The starting design was a 117-residue nanobody modelled against a nucleoside/nucleotide kinase family protein from Pseudooceanicola pacificus. Structures and outcomes alike were computed, so every statement about binding is a prediction rather than a measurement.

Target sequence: MPPAAPRLLIGLSGAPGSGKSTLAEWITRQLNRQEDQAVAVPMDGFHLDNILLEQRGLMSRKGAAETFDAQGFVHALNRLTREPTVLLPEFDRAADLSRAAAIEVAPRHRIAVVEGNYLSSSAPPWCDAHPLWALRIHLEVPRDTLRTRLIRRWRDHGLSAEDARARAEGNDMVNVDHMAATLTPPDILYRPE

Starting nanobody: QVQLVESGGGLVQAGGSLRLSCAASGIIFSKLTMAWYRQDPGKQRALVARITPAGITKYDDSVKGRFTISRDNAKNTVHLQMNSLKPEDTAVYYCNAYISGEPGGYWGQGTQVTVSS

This is the structural model for those sequences.
Amino acid sequence: MPPAAPRLLIGLSGAPGSGKSTLAEWITRQLNRQEDQAVAVPMDGFHLDNILLEQRGLMSRKGAAETFDAQGFVHALNRLTREPTVLLPEFDRAADLSRAAAIEVAPRHRIAVVEGNYLSSSAPPWCDAHPLWALRIHLEVPRDTLRTRLIRRWRDHGLSAEDARARAEGNDMVNVDHMAATLTPPDILYRPE
Amino acid sequence: QVQLVESGGGLVQAGGSLRLSCAASGIIFSKLTMAWYRQDPGKQRALVARITPAGITKYDDSVKGRFTISRDNAKNTVHLQMNSLKPEDTAVYYCNAYISGEPGGYWGQGTQVTVSS
């Protein structure tokens, strides 16, 4: 008998503020119209814990590529292509930590829709995942639009317009620029209207 | 403007107690992870205790069982109850706050705690 087909990984990358999580959820719902065959997997669960970020002096850089367990993430993607069941972490914002084994990818989930900022990055170890994607989509949003959305996000946290701009222009836009500078050409470049 | 204002520091004899308070303004308090750090002269600030919006706490091993962090969302304050104080607890204590899951954060000006023998 032929071996079972590997699980298909769809990678969805985009800058902070691009709307990638919303698009990933929409794609997952479309794939599940007939049967429960797809599951959404956010990269955020692989964020380094605050204990490690503090030890490394990286608390101010949260969201940057180096603040993720990128090698652990790439290994999890490998497991997703080979193993019938994989349990993955999920970030819990209110608890400010990741919960281990919080997302189940089951044998019925023949498609995993994986979303994260750095899935298309040319930098190791991120680039080591590139052979694993069945399809890589990048959500491209103009830099000025991202800036506006990120400022609004900080305003929604209760900051003044001036403070929100300072926060968005600092760490957030640095991460946007880093992602753009390391972007490997995707299979699909999606520009929402 | 985000402001963090500490109070409650002072001089206390070993074995005594102090209660530090930090009032936060200019940001949605219920979204904040709040923390207390302390700094000995010539050293980096070190975490003493942290409390998240969900109420998850973390303590440095040297203060477990003696210090308690708590938050009052109605008053936008975080507190550090410090019991069984030791001379080695002498430090400047800083309030720290950040939007949970987000980078960076804000610091108070610090309050001195001095524990005499």
């Amino acid at each position: 008998m032929p071996p079972a087909a590997p699980r298909l990984l769809i990678g969805l990358s985009g800058a902070p503020g691009s709307g990638k999580s919303t698009l990933a959820e929409w794609i997952t719902r479309q794939l599940n119209r007939q049967e429960d065959q797809a599951v959404a997997v956010p990269m955020d669960g692989f964020h380094l814990d605050n204990i490690l970020l503090e030890q490394r002096g990286l608390m101010s850089r949260k969201g940057a590529a180096e603040t993720f367990d990128a090698q652990g993430f790439v290994h999890a993607l490998n497991r997703l292509t080979r193993e019938p069941t994989v349990l993955l972490p999920e970030f819990d914002r209110a608890a400010d930590l990741s919960r281990a084994a919080a997302i189940e990818v089951a044998p019925r989930h023949r498609i995993a829709v994986v979303e994260g900022n750095y899935l298309s990055s040319s930098a190791p170890p991120w680039c080591d995942a590139h052979p694993l994607w069945a399809l890589r989509i990048h959500l491209e949003v103009p830099r000025d639009t991202l800036r506006t959305r990120l400022i609004r996000r900080w305003r929604d946290h209760g900051l003044s317009a001036e403070d929100a701009r300072a926060r968005a222009e600092g760490n957030d836009m640095v991460n946007v620029d880093h992602m753009a500078a390391t972007l490997t050409p995707p299979d699909i470049l999606y520009r929402p209207e | 403007q985000v402001q963090l204002v500490e109070s409650g520091g002072g001089l206390v004899q070993a074995g005594g107690s102090l209660r530090l308070s930090c009032a936060a303004s200019g940001i949605i308090f219920s979204k904040l992870t709040m923390a207390w750090y302390r700094q000995d002269p010539g050293k980096q600030r070190a975490l003493v205790a942290r409390i998240t919006p969900a109420g998850i706490t973390k303590y440095d091993d040297s203060v477990k069982g003696r210090f308690t962090i708590s938050r009052d969302n109605a008053k936008n304050t975080v507190h550090l109850q410090m019991n069984s104080l030791k001379p080695e607890d002498t430090a400047v204590y800083y309030c720290n706050a950040y939007i949970s899951g987000e980078p960076g954060g804000y610091w108070g000006q610090g309050t001195q705690v001095t524990v005499s023998s």

Numbering runs sequentially along each chain, without an antibody scheme. CDR1 lay against the target's Asp156 to Leu159, and CDR2 against its Ala94 to Asp96. CDR3 reached target residues including Arg93, Trp154, His157 and Arg167, while the nanobody's Tyr37 and Arg50 held target Glu54. Each variant carried nanobody mutations and was compared with its parent, the best design up to that point.

For Pro53Glu with Ile99Ser, the model expected binding to fall sharply. Pro53 had rested on target Ala94, and Ile99 on target Trp154 and His157. The variant could not be placed reliably, perhaps because both nonpolar contacts had been given polar side chains.

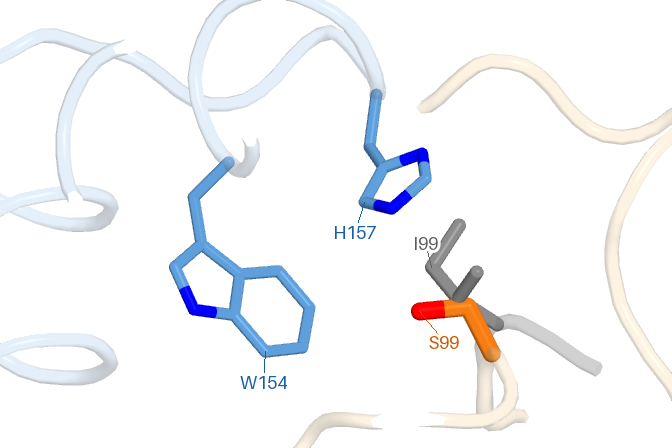
Ile99Ser overlaid on the parent's pose near target Trp154 and His157, with the old side chain gray, the new one orange and target residues blue. These views use one predicted model apiece and draw its polar contacts as dashes; the description keeps to bonds found in a majority of the models.

Once Ser100Arg and Tyr106Trp were introduced, the nanobody was predicted to bind far more loosely. Ser100 had hydrogen-bonded with target Arg93, and Tyr106 with target Arg167. No dependable pose emerged; an arginine beside Arg93 may have brought crowding and repulsion.

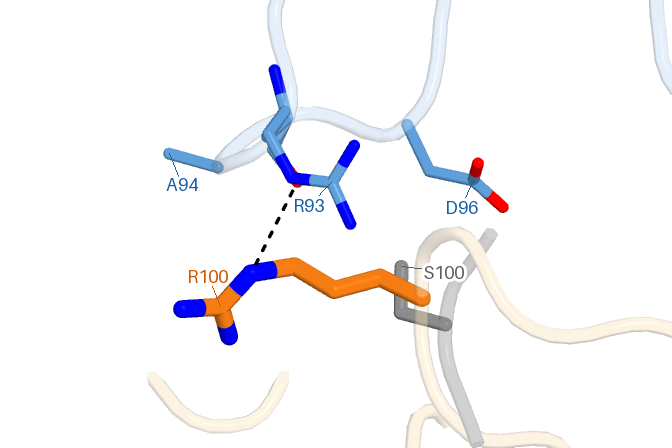
Ser100Arg near target Arg93, Ala94 and Asp96.

Following Pro53Lys, Ser100Thr and Gly104His, predicted binding was much less tight. Gly104 had only grazed target Met59, Ser60 and Arg167. A ring there might not have fitted, but the contacts with target Ala94 and Arg93 were also at stake, and the pose was uncertain.

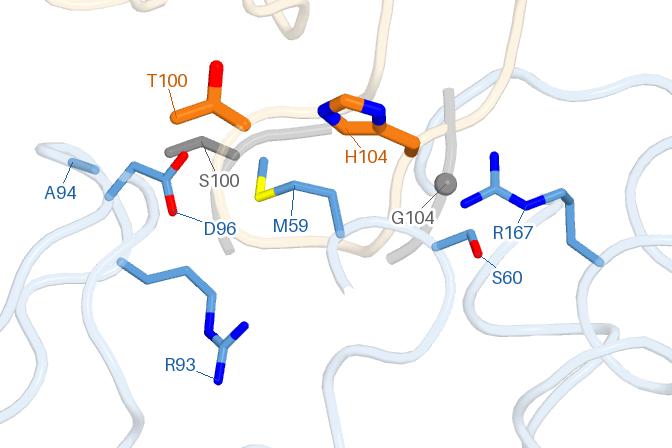
Gly104His and Ser100Thr near target Met59, Ser60, Arg93 and Arg167.

The modelled interface after Thr52Trp, Pro103Met and Tyr106Gln was plausibly far less stable, with no settled pose. Thr52 had bonded to the backbone of target Ala94, where tryptophan was probably too large. Pro103, lying on target Lys62 and Asn171, may have shaped CDR3, and it and Tyr106 had both engaged target Arg167.

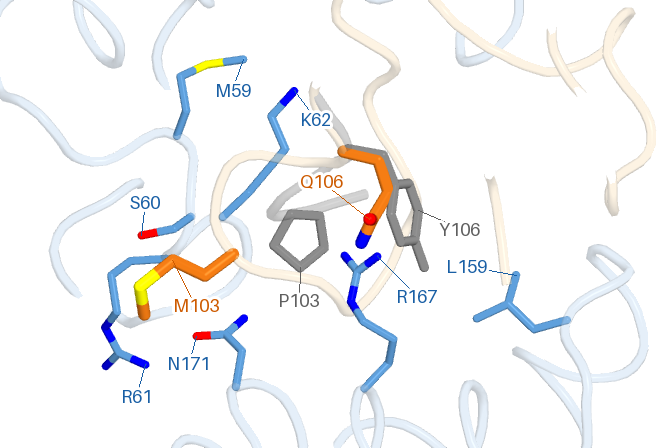
Pro103Met and Tyr106Gln overlaid on the parent's pose near target Lys62, Arg167 and Asn171.

With Ile99Ser and Gly105Ile, binding was expected to drop steeply, and placement was again unreliable. Serine offered target Trp154 little nonpolar surface, while isoleucine may have restricted the loop where Gly105 had brushed target Arg167.

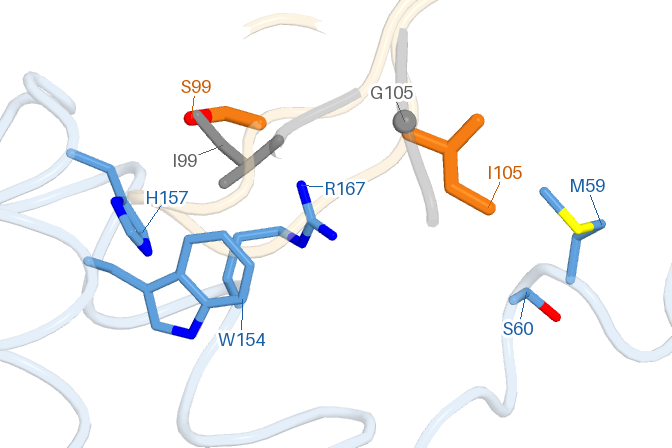
Gly105Ile and Ile99Ser overlaid on the parent's pose near target Trp154, His157 and Arg167.

Carrying Gly26Val and Lys31Ser, the nanobody bound far more loosely in the prediction. Gly26 had skimmed target Gly158 and Leu159, and Lys31 had bonded to target His157 and the Asp156 backbone. Serine may have been too short to substitute, though no trustworthy pose was available to check.

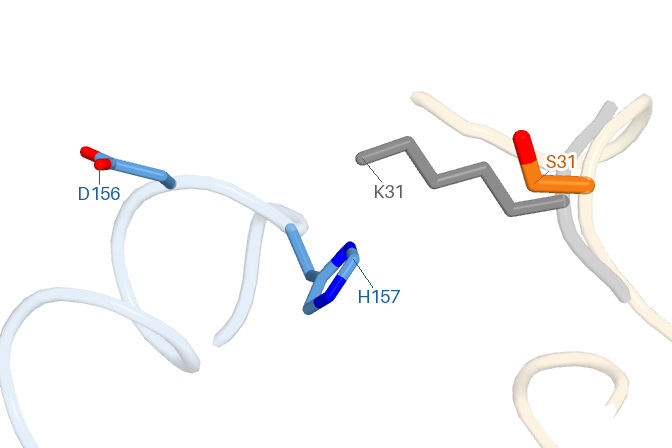
Lys31Ser near target Asp156 and His157.

After Gly26Lys and Ile99Thr, the computed hold on the target was much weaker and the pose doubtful. Threonine kept isoleucine's branching but offered target Trp154 and His157 a smaller, more polar surface. Losing the flexibility of Gly26 could also have mattered.

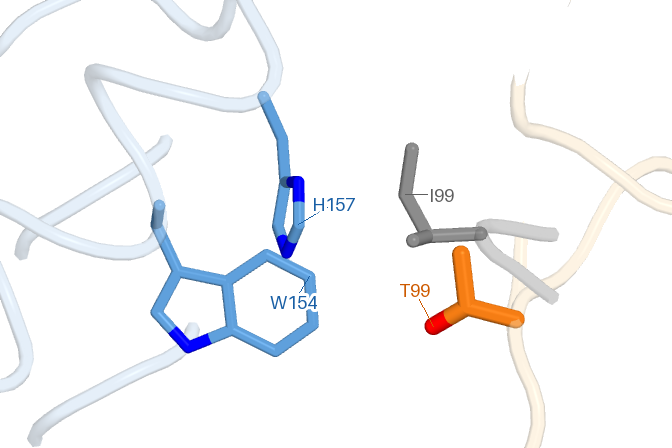
Ile99Thr overlaid on the parent's pose near target Trp154 and His157.

Ile28Thr with Thr52Arg gave a much less stable predicted interface, without a credible pose. Ile28 had covered target His157 and Gly158, which threonine would probably do less well. Arginine may have overfilled Thr52's place against target Ala94 to Asp96.

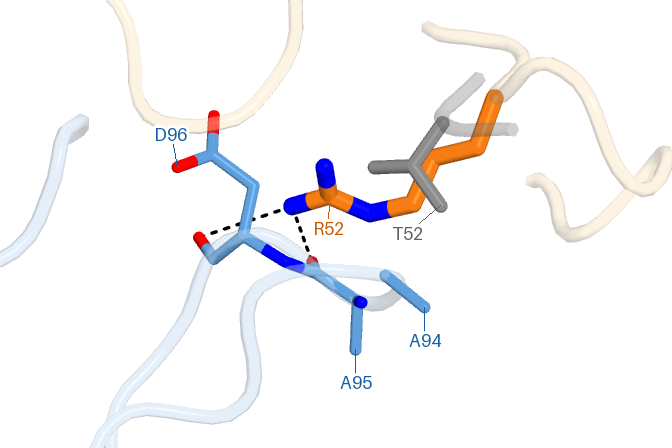
Thr52Arg near target Ala94, Ala95 and Asp96.

For Ile99Leu with Gly104Tyr, the model expected a large fall in binding and found no convincing placement. Leucine was still hydrophobic, so either its shape suited target Trp154 and His157 poorly, or a ring replacing Gly104 disturbed the loop.

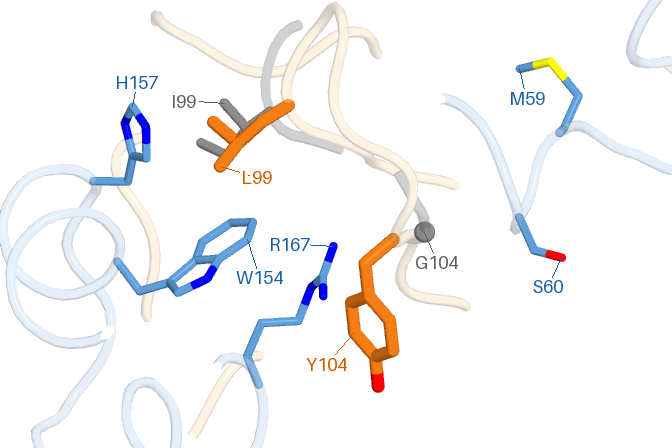
Gly104Tyr and Ile99Leu near target Met59, Ser60, Trp154 and His157.

Once Gly55Asp and Tyr106Asp were introduced, the nanobody was predicted to bind more tightly. Tyr106's hydrogen bond to target Arg167 became a salt bridge, although Pro103's backbone lost its bond to that arginine. Position 55 had no lasting target contact before or after, making the charge pair the likelier, though unisolated, cause. This variant became the parent.

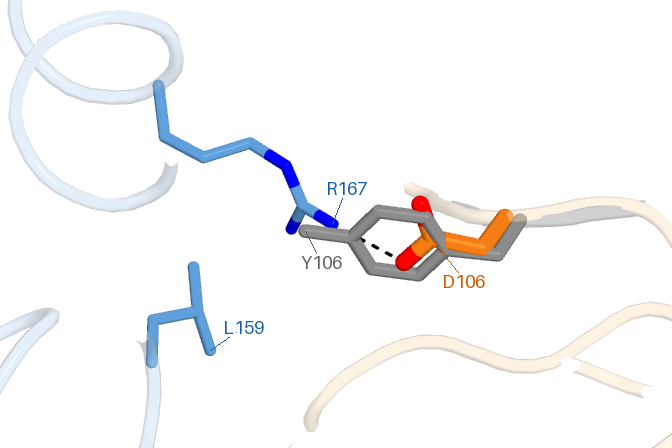
Tyr106Asp near target Leu159 and Arg167.

Following Ile27Arg and Ser100Thr, predicted binding was far less tight, with no reliable pose. Arginine put a charge where Ile27 had leaned on target Leu159, and threonine's extra methyl may have crowded the backbone bonding at target Arg93.

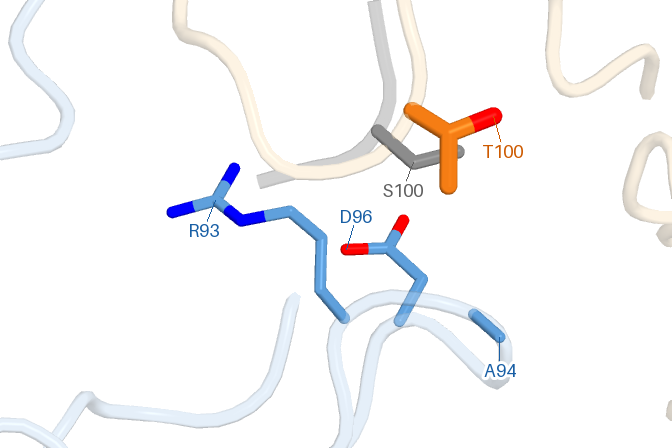
Ser100Thr near target Arg93, Ala94 and Asp96.

The modelled interface after Thr33Val, Pro53Ile and Glu102Tyr was plausibly more stable. Val33 packed against target Asp96 instead of hydrogen-bonding to it, and the nanobody's Ser100 gained a bond to that aspartate. Ile53 kept the contact with target Ala94, suggesting a preference for nonpolar residues over the charged ones tried earlier. Position 102 gave up its salt bridge with target Arg93, but its new ring spread across target Arg153, Trp154 and His157. The added packing may have outweighed the losses, which included Lys31's bond to target His157. All three mutations were carried forward.

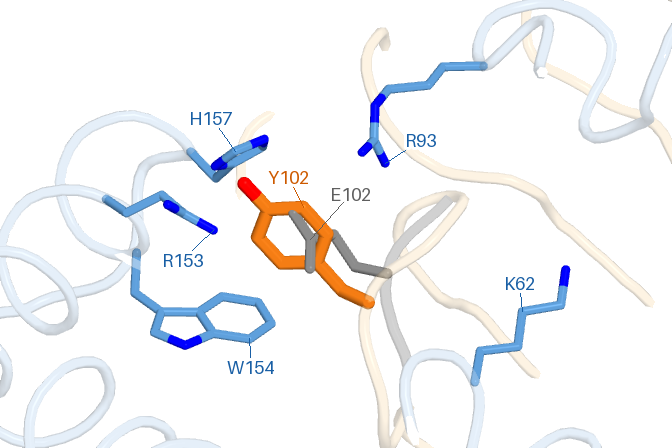
Glu102Tyr near target Arg93, Arg153, Trp154 and His157.

With Tyr98His and Tyr102Glu, binding was expected to fall. His98 still touched target Met59 and bonded to target Asp96, but no longer packed against the latter. Glu102 stayed on target Trp154 and bonded to His157, yet lost Arg153 without recovering the Arg93 salt bridge. New hydrogen bonds elsewhere apparently did not replace the tyrosines' broader packing, and the parent stayed.

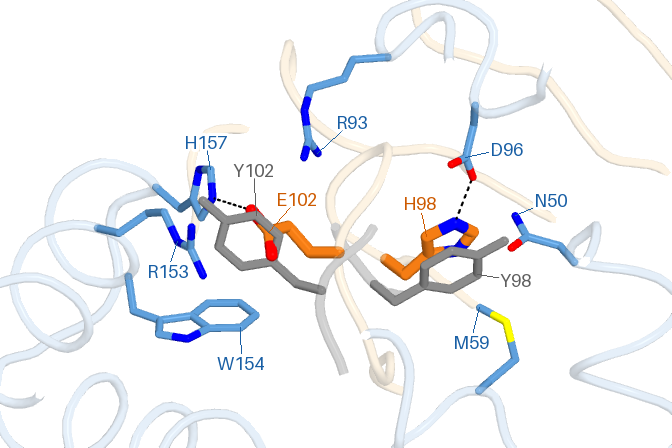
Tyr102Glu and Tyr98His near target Met59, Asp96, Arg153, Trp154 and His157.

Given Val33Ile, Thr52Ile and Gly101Ser, the nanobody was predicted to bind much more loosely, in an uncertain orientation. Ile52 lacked the hydroxyl for bonding to target Ala94, and Ile33 added bulk beside target Asp96. Gly101 had made only glancing contacts, so serine's role was unclear.

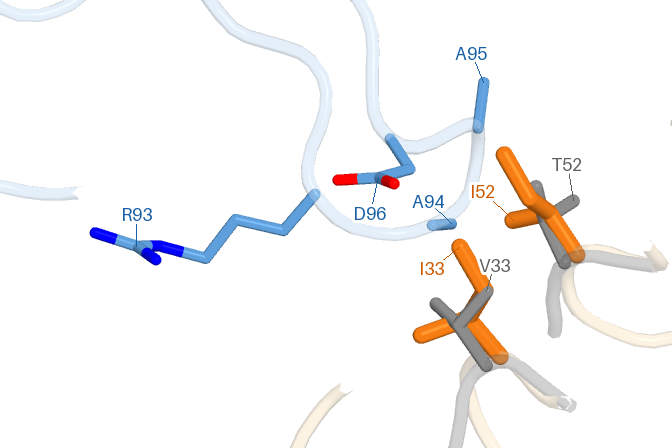
Thr52Ile and Val33Ile overlaid on the parent's pose near target Ala94, Ala95 and Asp96.

After Lys31Asp and Gly101Met, the computed binding was tighter. Met101 reached in among target Asp44, His47, Phe68, Phe91 and Arg93, a partly aromatic pocket that glycine had left open and that probably suited a flexible nonpolar chain. Asp31 gave up lysine's bond to the target's Asp156 backbone but bonded to His157. The nanobody's Tyr98 gained a hydrogen bond to target Lys62, and its Tyr102 one to His157. The mutations were not separated, and both passed into the new parent.

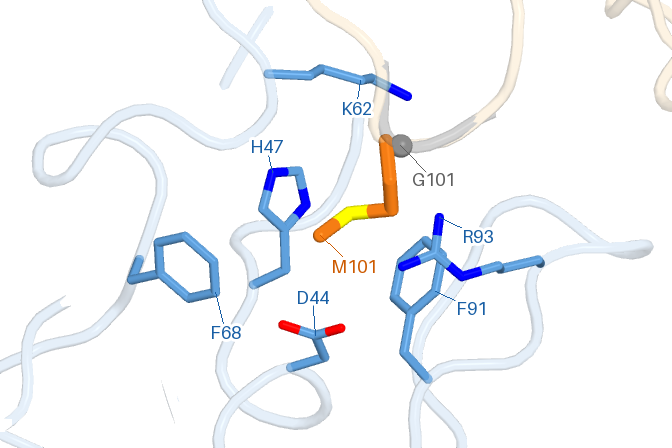
Gly101Met near target Asp44, His47, Phe68, Phe91 and Arg93.

Ile27Gln with Tyr98Phe left the predicted interface far less stable and the pose unresolved. Phenylalanine lacked the hydroxyl that could bond to target Lys62 and Asp96, while glutamine made the contact with target Leu159 polar. Either could have been responsible.

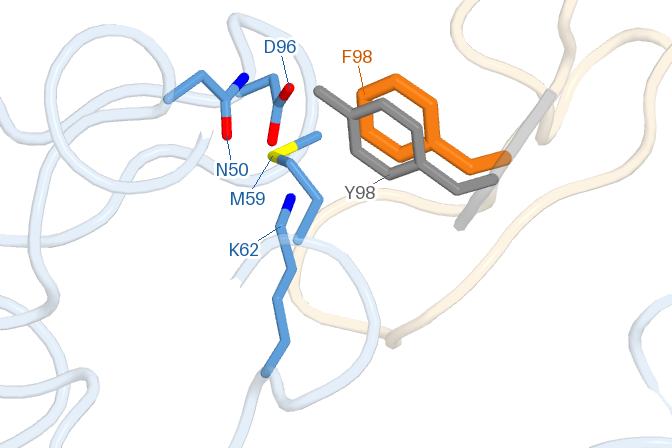
Tyr98Phe near target Met59, Lys62 and Asp96.

For Ile27Leu, Arg50Ser and Met101Ser, the model expected binding to fall sharply, and the nanobody moved to a different pose. Arg50's salt bridge with target Glu54 was gone, Ser50 bonded to target Gln34 instead, and neither Leu27 nor Ser101 kept a steady contact. Removing the charge pair and the pocket filler together may have unseated it.

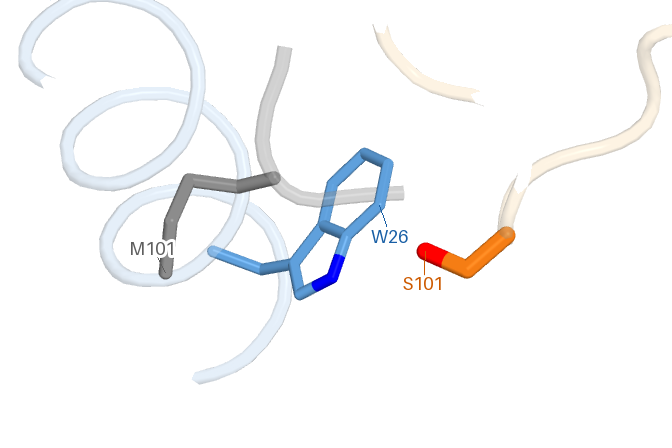
Met101Ser, with the parent laid onto the new pose, near target Trp26.

The best design overall combined Lys31Asp, Thr33Val, Pro53Ile, Gly55Asp, Gly101Met, Glu102Tyr and Tyr106Asp. Its predicted binding was far better than the start's, and its interface was modelled with confidence.

Final nanobody: QVQLVESGGGLVQAGGSLRLSCAASGIIFSDLVMAWYRQDPGKQRALVARITIADITKYDDSVKGRFTISRDNAKNTVHLQMNSLKPEDTAVYYCNAYISMYPGGDWGQGTQVTVSS

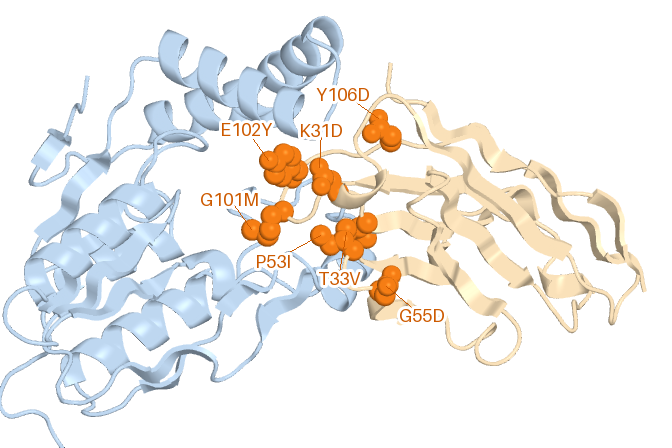
The final complex, with the target pale blue, the nanobody pale orange and side chains that differ from the start as orange spheres.

Because mutations always came in groups, the preferences at single positions remain inferences. The predictions favored an interface carried largely by CDR3: methionine at 101 in the pocket by target Phe68 and Phe91, tyrosine at 102 and isoleucine at 99 against target Trp154 and His157, and aspartate at 106 facing target Arg167. They also favored tyrosine at 98 between target Lys62 and Asp96, and a small serine at 100 beside target Arg93. Outside CDR3, they favored isoleucines at 27 and 28 along target His157 to Leu159, aspartate at 31 by His157, valine at 33 on Asp96, threonine at 52 and a nonpolar residue at 53 by Ala94, and arginine at 50 paired with Glu54. They disfavored variants that enlarged positions 52 or 100, replaced the glycines at 26, 104 or 105, put a charge at 53, or traded the isoleucines at 27, 28 or 99 for polar residues.